The starting design is a nanobody that sits against a largely helical surface of the pEK499-p136 HEPN domain-containing protein from Archaea. None of the binders described here has been made or assayed, and all structures and outcomes are computed.

Target sequence: MNEDLRKKIEQMVKEVSFLRGVVITKSVDVELMIGAIITNYFALSNKHSDFSTMVLSDPYFSFGLKINILKKILNKINWSSYDGFKEDLQRIDTLRNRFAHAHMFGFEGDLAYPAGEKPLKVKKAKEMYDEFIPIWLKVFEELDNVFWQIIDKPKPVKKFG

Starting nanobody: DVQLVESGGGLVQPGGSLRLSCAASGRTVSTINMGWFRQAPGKEREFVVAIFSYGRTNDAVSLEGRFTISRDNAKNTVYLQINSLRPEDTAVYYCASARLLDSGRAPFPEAYDYWGQGTLVTVSS

Modelled complex:
Amino acid sequence: MNEDLRKKIEQMVKEVSFLRGVVITKSVDVELMIGAIITNYFALSNKHSDFSTMVLSDPYFSFGLKINILKKILNKINWSSYDGFKEDLQRIDTLRNRFAHAHMFGFEGDLAYPAGEKPLKVKKAKEMYDEFIPIWLKVFEELDNVFWQIIDKPKPVKKFG
Amino acid sequence: DVQLVESGGGLVQPGGSLRLSCAASGRTVSTINMGWFRQAPGKEREFVVAIFSYGRTNDAVSLEGRFTISRDNAKNTVYLQINSLRPEDTAVYYCASARLLDSGRAPFPEAYDYWGQGTLVTVSS
């Protein structure tokens, strides 16, 4: 009886840890892509390394700040994206922060996280993960398209495929 | 669409260094996702290192710091610098590229769309 409960808890810890790891890893790739877009928009090619190490790597240069700068770049270049792209960018940041700061709650795969106000929120890690993955894919592919546009060598655009 | 040609393989002594080249055509290396793999005789293909289109520099993280990846945009070539060579590094080294790649997919050969022919590195006894 105690051994069966122990095995269930151990499996749940492994599962939640895996989901958190995937969300964090994928979020880092999005942040780096946004950083590459920002770097290529503002910095001369011979200053890309300096810009990345001196500016974007600064701890104060948050993911949220990178998203806000990206939105300004998109406006300046008149980028036409799918409906909800900017909201999806913000949702990635929100879900990343939840997985980064949440702690396990109970033994059923719940995470408890701050939601801006005093009471912690509790939600299934799997539910947040299942929301994150499709949003991440759409965002990452769109960011790749923006990146190609910025570097002056655009790839074929598949807006309708 | 993308063609990749590796070169720079050969016979080296343990403790030596070697720089492999992956010359690309059909895409510029400044915008390409590229990985290095190796396959020793009788073993499965093994991930070495990748460089992403969205990387901040030509740098890539490698095992134990012995492997360093870089770009030369003027020559449209990606390099793999291998230092402190060991007999266990003996393998055919392949470069590969992908149109869309993230760090979670980079270790898996299935994520790559184009492959070079390979270049043999032999580290003597």

Residues are numbered sequentially along each chain, without an antibody numbering scheme. In CDR1, R27 and T31 rest on target W148, with T31 also reaching target I151. In CDR2, Y54 lies against target L32, M33 and F140 and hydrogen-bonds to target D29, while R56 hydrogen-bonds to target S52. In CDR3, R99 forms a salt bridge with target D144, and L100 covers target F140, E141 and D144. Binder D102 pairs with target K26, close to the like charge of target D29, which binder S103 engages through backbone and side chain.

## Trial 1

R56K+G104E+F108I is predicted to bind better than the starting design. In CDR2, lysine trades the arginine's hydrogen bond to target S52 for a salt bridge with target D29 and packing against L32. In CDR3, glutamate lies against target K26, where glycine only grazed D29. Binder position 108 makes no lasting contact with either side chain. Better charge complementarity is a plausible reason, although no change is isolated. All three are carried forward.

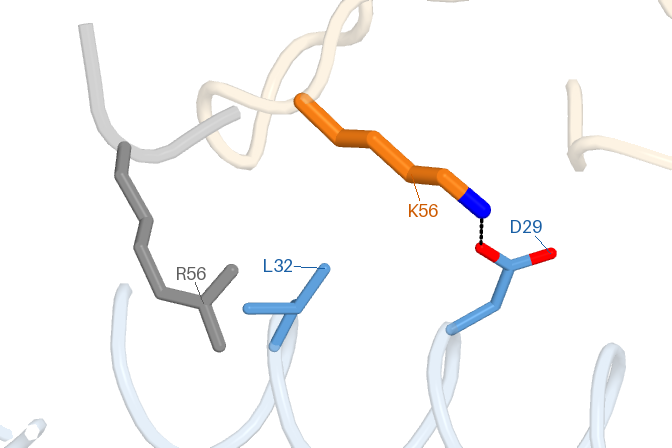
R56K beside target D29 and L32, with the old binder laid onto the new pose, the old side chain gray, the new one orange and target residues blue. These views use one predicted model apiece and draw its polar contacts as dashes; the text counts only contacts that most of the models share.

## Trial 2

With K56R+E104G, predicted affinity decreases, and the running best stands. These reversions leave only F108I from the previous trial. Arginine keeps the lysine's salt bridge to target D29 and its contact with L32, whereas glycine gives up the packing against target K26. The contacts therefore point to the loss of the side chain at binder position 104, without excluding an effect at 56.

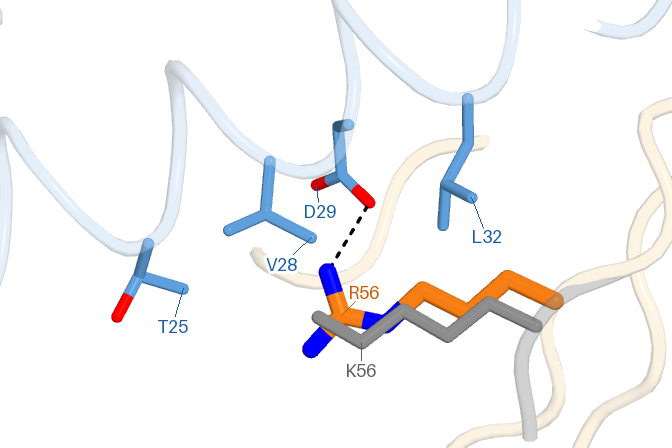
K56R with target T25, V28, D29 and L32.

## Trial 3

S53F+K56R+E104G ranks far worse than the running best and cannot be placed reliably on the target. Only S53F separates it from the previous variant, so the further deterioration traces to phenylalanine. The CDR2 serine lightly touches target M33 and F147, and the space there is probably too small for an aromatic ring.

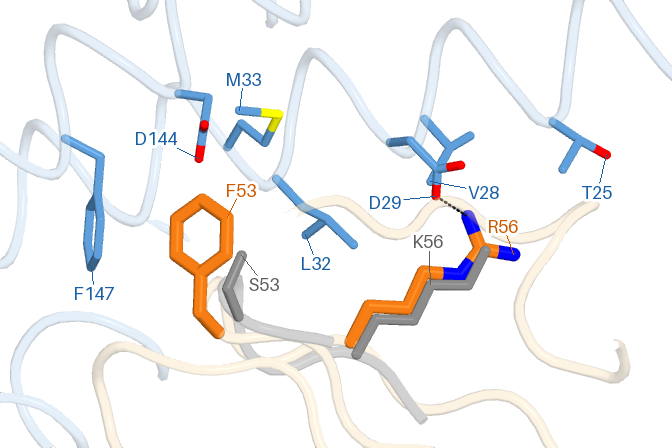
K56R and S53F among target D29, L32, M33 and F147.

## Trial 4

The CDR3 combination R99S+L101F+S103G is computed to be strongly unfavorable. In the running best, R99 brushes target D144 and W148, L101 brushes target F140, and S103 hydrogen-bonds to target D29. The variant has no dependable pose from which to read new contacts. Losing the serine hydroxyl and loosening the loop could contribute, as could the lost charge or added ring.

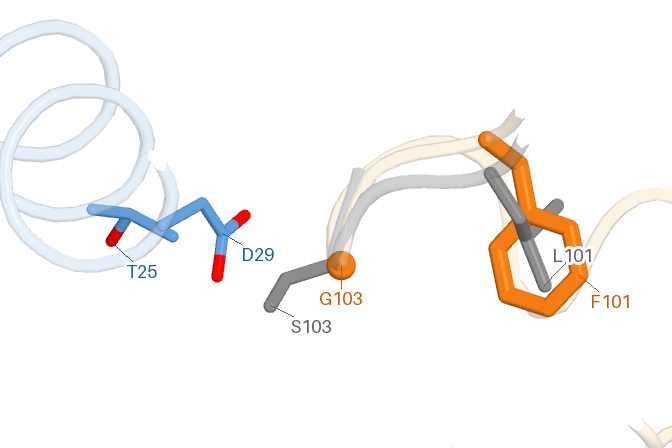
S103G and L101F near target T25 and D29, with the variant laid onto the earlier design's pose.

## Trial 5

T31S+L100G+E104A is expected to be a much weaker binder, and its pose shifts. In CDR1, serine retains the threonine's contact with target I151. In CDR3, glycine replaces the leucine's packing across target F140, E141 and D144 with a backbone hydrogen bond to D144, and alanine scarcely reaches target K26. The likely cost is lost side-chain packing, for which the new bond seems a poor substitute.

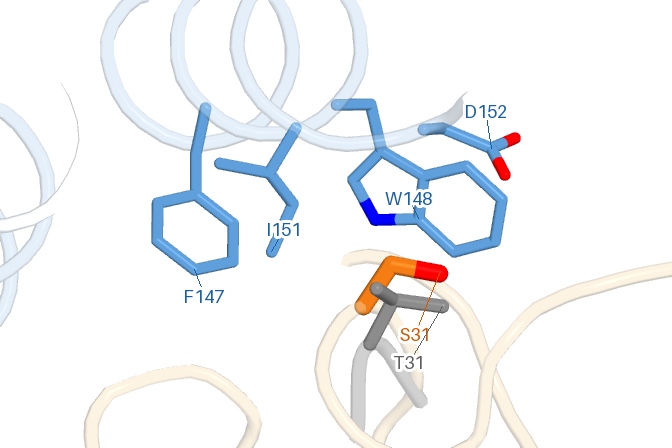
T31S beside target F147, W148, I151 and D152.

## Trial 6

Predicted affinity decreases sharply with S53Q+L100V+L101I, and no convincing complex emerges. Glutamine lengthens the small CDR2 side chain near target M33 and F147. Valine shortens the CDR3 residue covering target F140, and both it and isoleucine branch close to the backbone. Crowding or an altered loop shape might explain the result, even though both CDR3 positions remain hydrophobic.

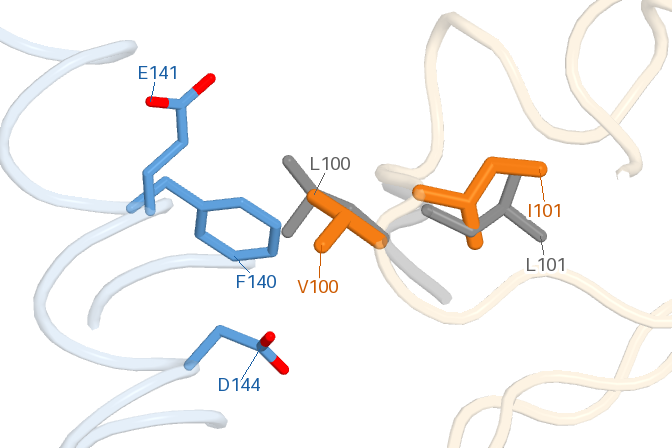
L100V and L101I near target F140, E141 and D144, superposed on the earlier design's pose.

## Trial 7

R27H+Y54N+R99Q, which alters every CDR, is predicted to bind far worse. Its placement is uncertain, so only the former contacts offer guidance. Asparagine can form hydrogen bonds but lacks the tyrosine ring that covers target L32, M33 and F140. Replacing both arginines also removes long, positive side chains from around target W148, in an acidic neighbourhood. Any of these losses may matter.

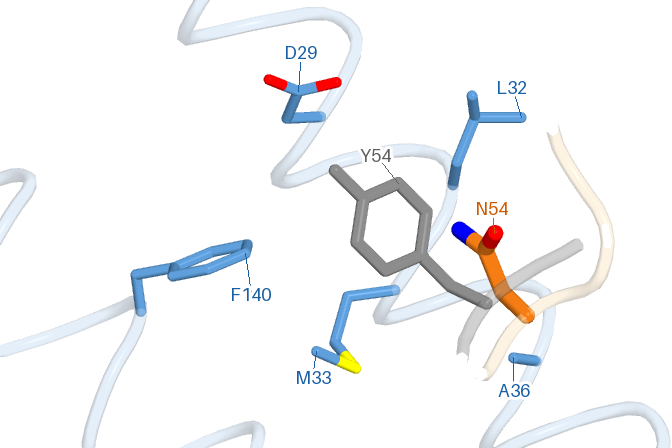
Y54N with target D29, L32, M33 and F140, superposed on the earlier design's pose.

## Trial 8

R27Y+Y54S+L100I ranks far worse, with no trustworthy binding geometry. Each change replaces a residue that packs against the target: R27 on target W148, Y54 on the patch around target M33, and L100 beside target F140. Serine seems too short to fill the tyrosine's place while reaching target D29, but its effect cannot be separated from the others.

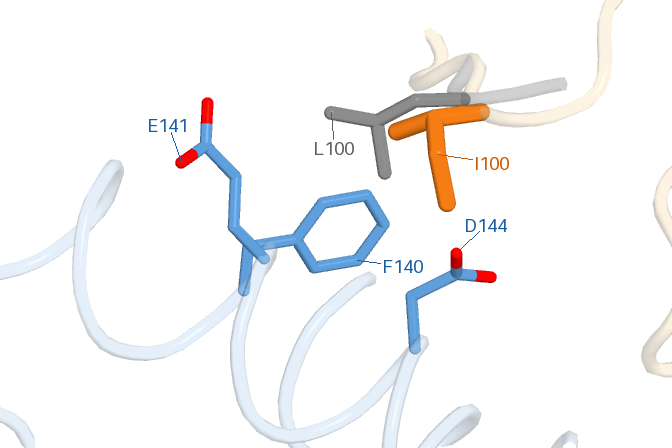
L100I against target F140, E141 and D144, superposed on the earlier design's pose.

## Trial 9

T31S+S53V+Y54R is computed to be unfavorable, despite several new contacts. Valine settles against target M33 and F147, which serine only skimmed, and arginine forms a salt bridge with target D29 while still covering L32 and M33. Elsewhere, binder R99 gains a hydrogen bond to target N145, and binder E104 reaches target V22. However, the tyrosine's contact with target F140 disappears, and binder position 31 loosens from target I151. These losses may outweigh the gains.

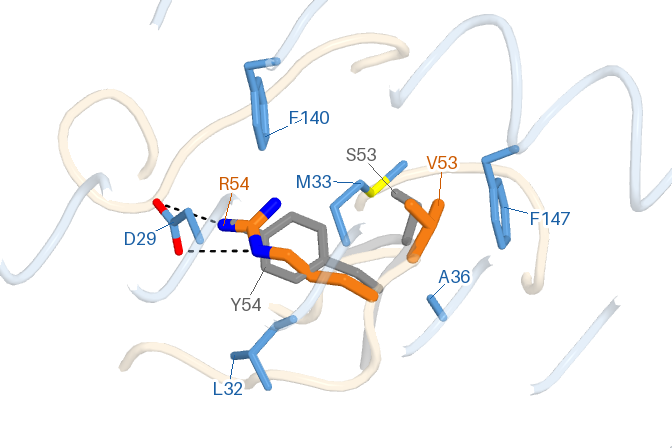
Y54R and S53V among target D29, L32, M33, F140 and F147.

## Trial 10

With N33S+F52L+T57I, predicted affinity increases, and all three changes enter the running best. None of these positions, 33 in CDR1 and 52 and 57 in CDR2, touches the target consistently before or after, so their own contacts do not explain the gain. Binder R99 does acquire a hydrogen bond to target N145, which suggests an indirect effect on how the loops sit.

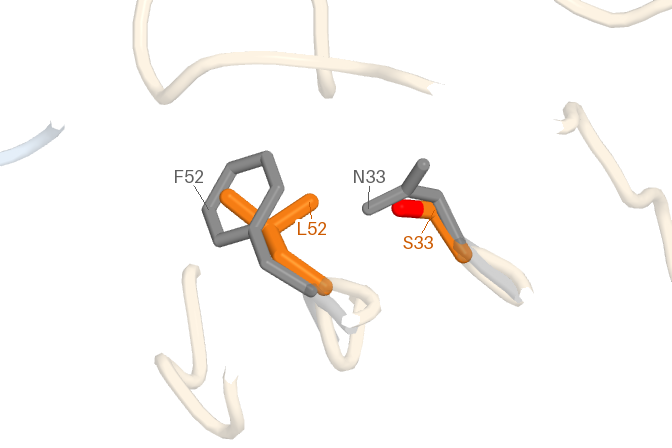
N33S and F52L, with no target residue close enough to be drawn.

## Trial 11

Y54R+R99D is predicted to bind far worse than the new running best and yields no reliable pose. Before the change, CDR3 residue R99 pairs with target D144, hydrogen-bonds to N145 and leans on W148. Aspartate would put a short, negative side chain near that target carboxylate. Since a variant carrying Y54R keeps a defined pose in trial 9, the charge reversal plausibly adds to the cost of losing the CDR2 tyrosine, although the two variants also differ elsewhere.

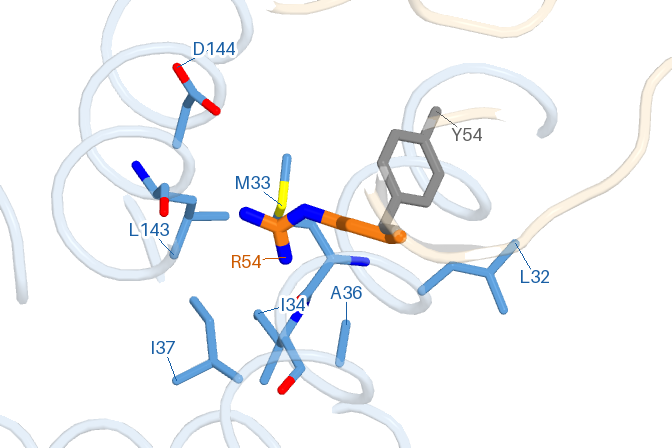
Y54R near target L32, M33, A36 and D144, superposed on the earlier design's pose.

## Trial 12

A much weaker binder is expected from I32P+S103I+R105S, whose position on the target is unresolved. In the running best, I32 in CDR1 only grazes target W148, and R105 in CDR3 only grazes target F140. Isoleucine at binder position 103 cannot supply the serine's side-chain hydrogen bond to target D29, and proline may distort CDR1. Either is a reasonable explanation.

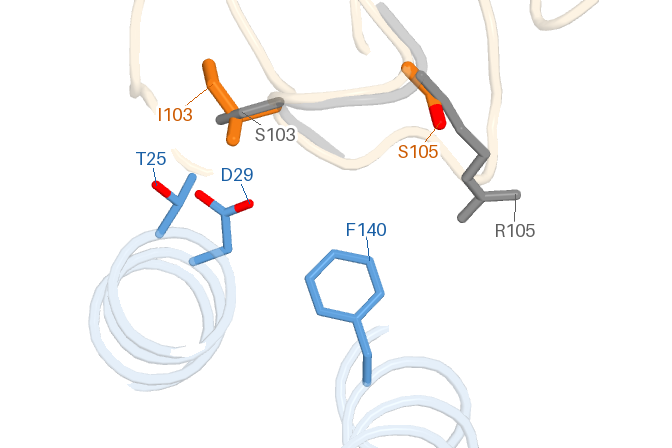
S103I and R105S with target T25, D29 and F140.

## Trial 13

R27G+Y54K+R105Y ranks far worse and leaves the binding mode in doubt. Glycine removes a CDR1 arginine that, in the running best, lies on target W148 and pairs with target D152. Lysine could complement target D29, but probably cannot reproduce the broad, flat packing of the CDR2 tyrosine. Binder R105 has only a marginal contact with target F140 to lose.

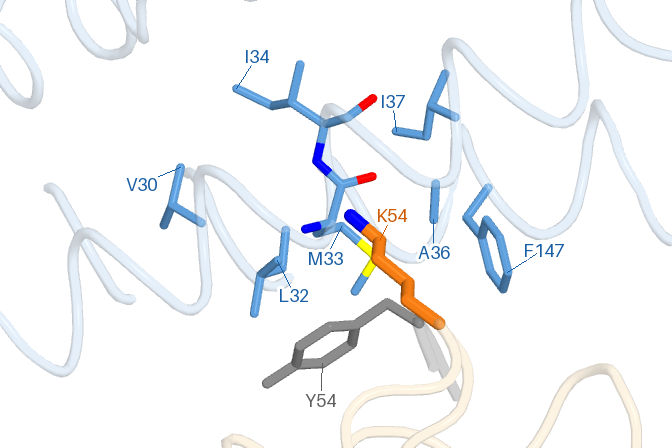
Y54K near target L32, M33, A36 and F147, superposed on the earlier design's pose.

## Trial 14

For R27Y+L100W, predicted affinity decreases greatly. Aromatic rings replace the CDR1 arginine beside target W148 and D152 and the CDR3 leucine over target F140, E141 and D144. No credible pose shows where they settle. Tyrosine cannot keep the salt bridge, and tryptophan may be too bulky for the leucine's site.

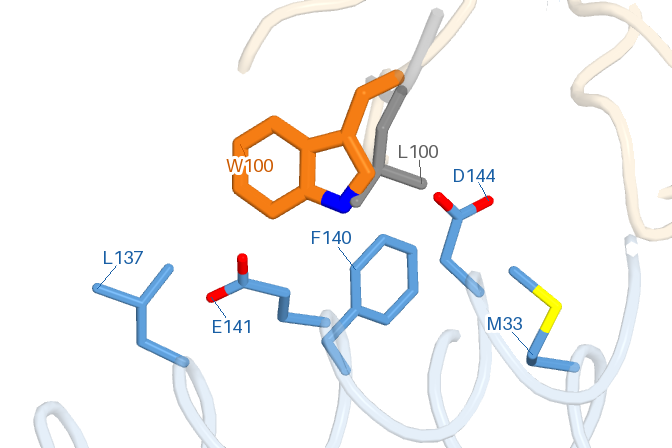
L100W among target M33, L137, F140, E141 and D144.

## Trial 15

L101V+S103N is computed to be highly unfavorable, and the complex is poorly defined. Both changes lie in CDR3, where L101 has little contact with target F140 but S103 bonds to target D29 through backbone and hydroxyl. Asparagine is also polar, yet its longer reach may not suit that arrangement. Alternatively, valine may disturb the loop.

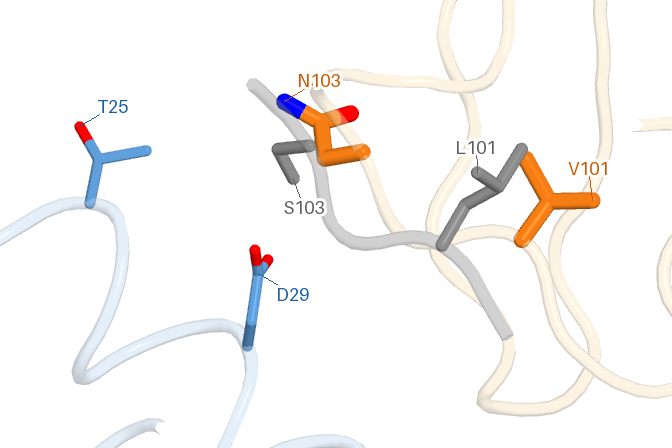
S103N and L101V near target T25 and D29.

## Trial 16

S103T+E104M is expected to be a stronger binder and becomes the running best. In CDR3, threonine preserves the serine's hydrogen bonding to target D29 and, with its extra methyl group, adds packing against target T25. Methionine exchanges the glutamate's contact with T25 and salt bridge to target K26 for packing against target V22 and K26. Added nonpolar contact appears to repay the lost charge pair, though the share of each change is unknown.

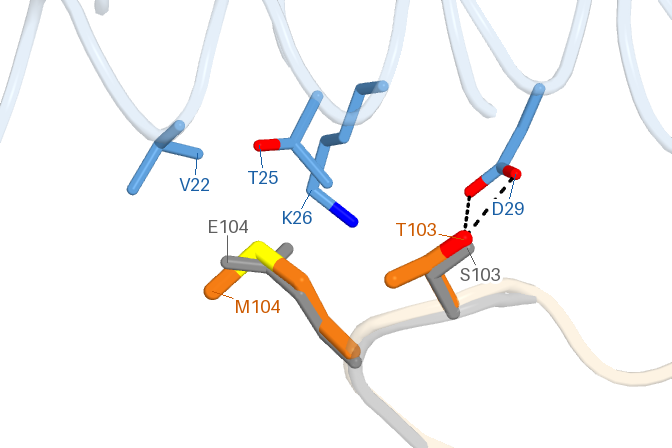
E104M and S103T against target V22, T25, K26 and D29.

## Trial 17

R27G+L100W is predicted to bind far worse and is not kept. Glycine abandons the arginine's contact with target W148, and binder T31 loses its backbone hydrogen bond to the same residue. In CDR3, tryptophan keeps the leucine's contacts with target F140 and D144, leaves E141, and reaches W136 and L137. A weakened CDR1 attachment could explain the result, but tryptophan is never tried without a change at binder position 27 and may also contribute.

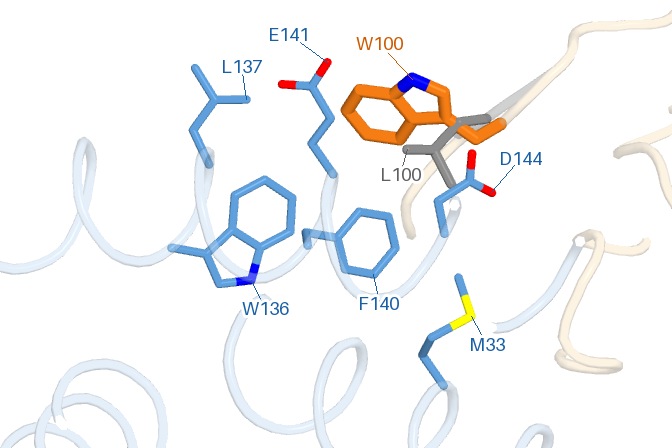
L100W among target W136, L137, F140, E141 and D144.

## The resulting design

The best design overall comes from trial 16 and ranks far better than the start, with a confidently predicted interface. Relative to the start, it carries N33S+F52L+R56K+T57I+S103T+G104M+F108I.

Final nanobody: DVQLVESGGGLVQPGGSLRLSCAASGRTVSTISMGWFRQAPGKEREFVVAILSYGKINDAVSLEGRFTISRDNAKNTVYLQINSLRPEDTAVYYCASARLLDTMRAPIPEAYDYWGQGTLVTVSS

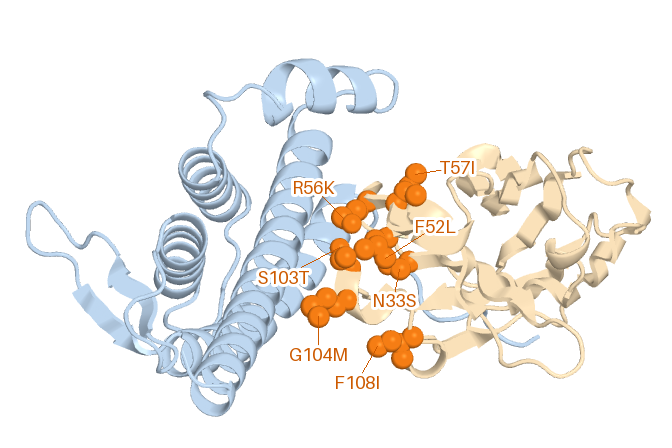
The whole final complex, with the target pale blue, the binder pale orange and the side chains that differ from the start shown as orange spheres.

The predictions favor a binder that surrounds target D29 with hydrogen-bond donors while covering the nonpolar surface nearby. Tyrosine at binder position 54 does both, and a small hydroxyl-bearing residue suits 103, with threonine also reaching target T25. Beside it, a long side chain such as methionine at 104 covers target V22 and K26. Lysine at binder position 56 rests on target L32, although its earlier salt bridge is absent from the final model. Binder D102 pairs with target K26 and lies against W136 and F140, but is never varied.

Across the rest of the site, the predictions favor leucine at binder position 100 over target F140, arginine at 99 facing target D144 and N145, and R27 and T31 against target W148 and I151. Positions outside the interface also deserve attention, since they may support the loops. The predictions disfavor a bulky ring at binder position 53, along with every combination that replaces R27, Y54, R99, L100 or L101 or removes the hydroxyl at 103. Because the changes come in groups, most of these single-position preferences remain inferences.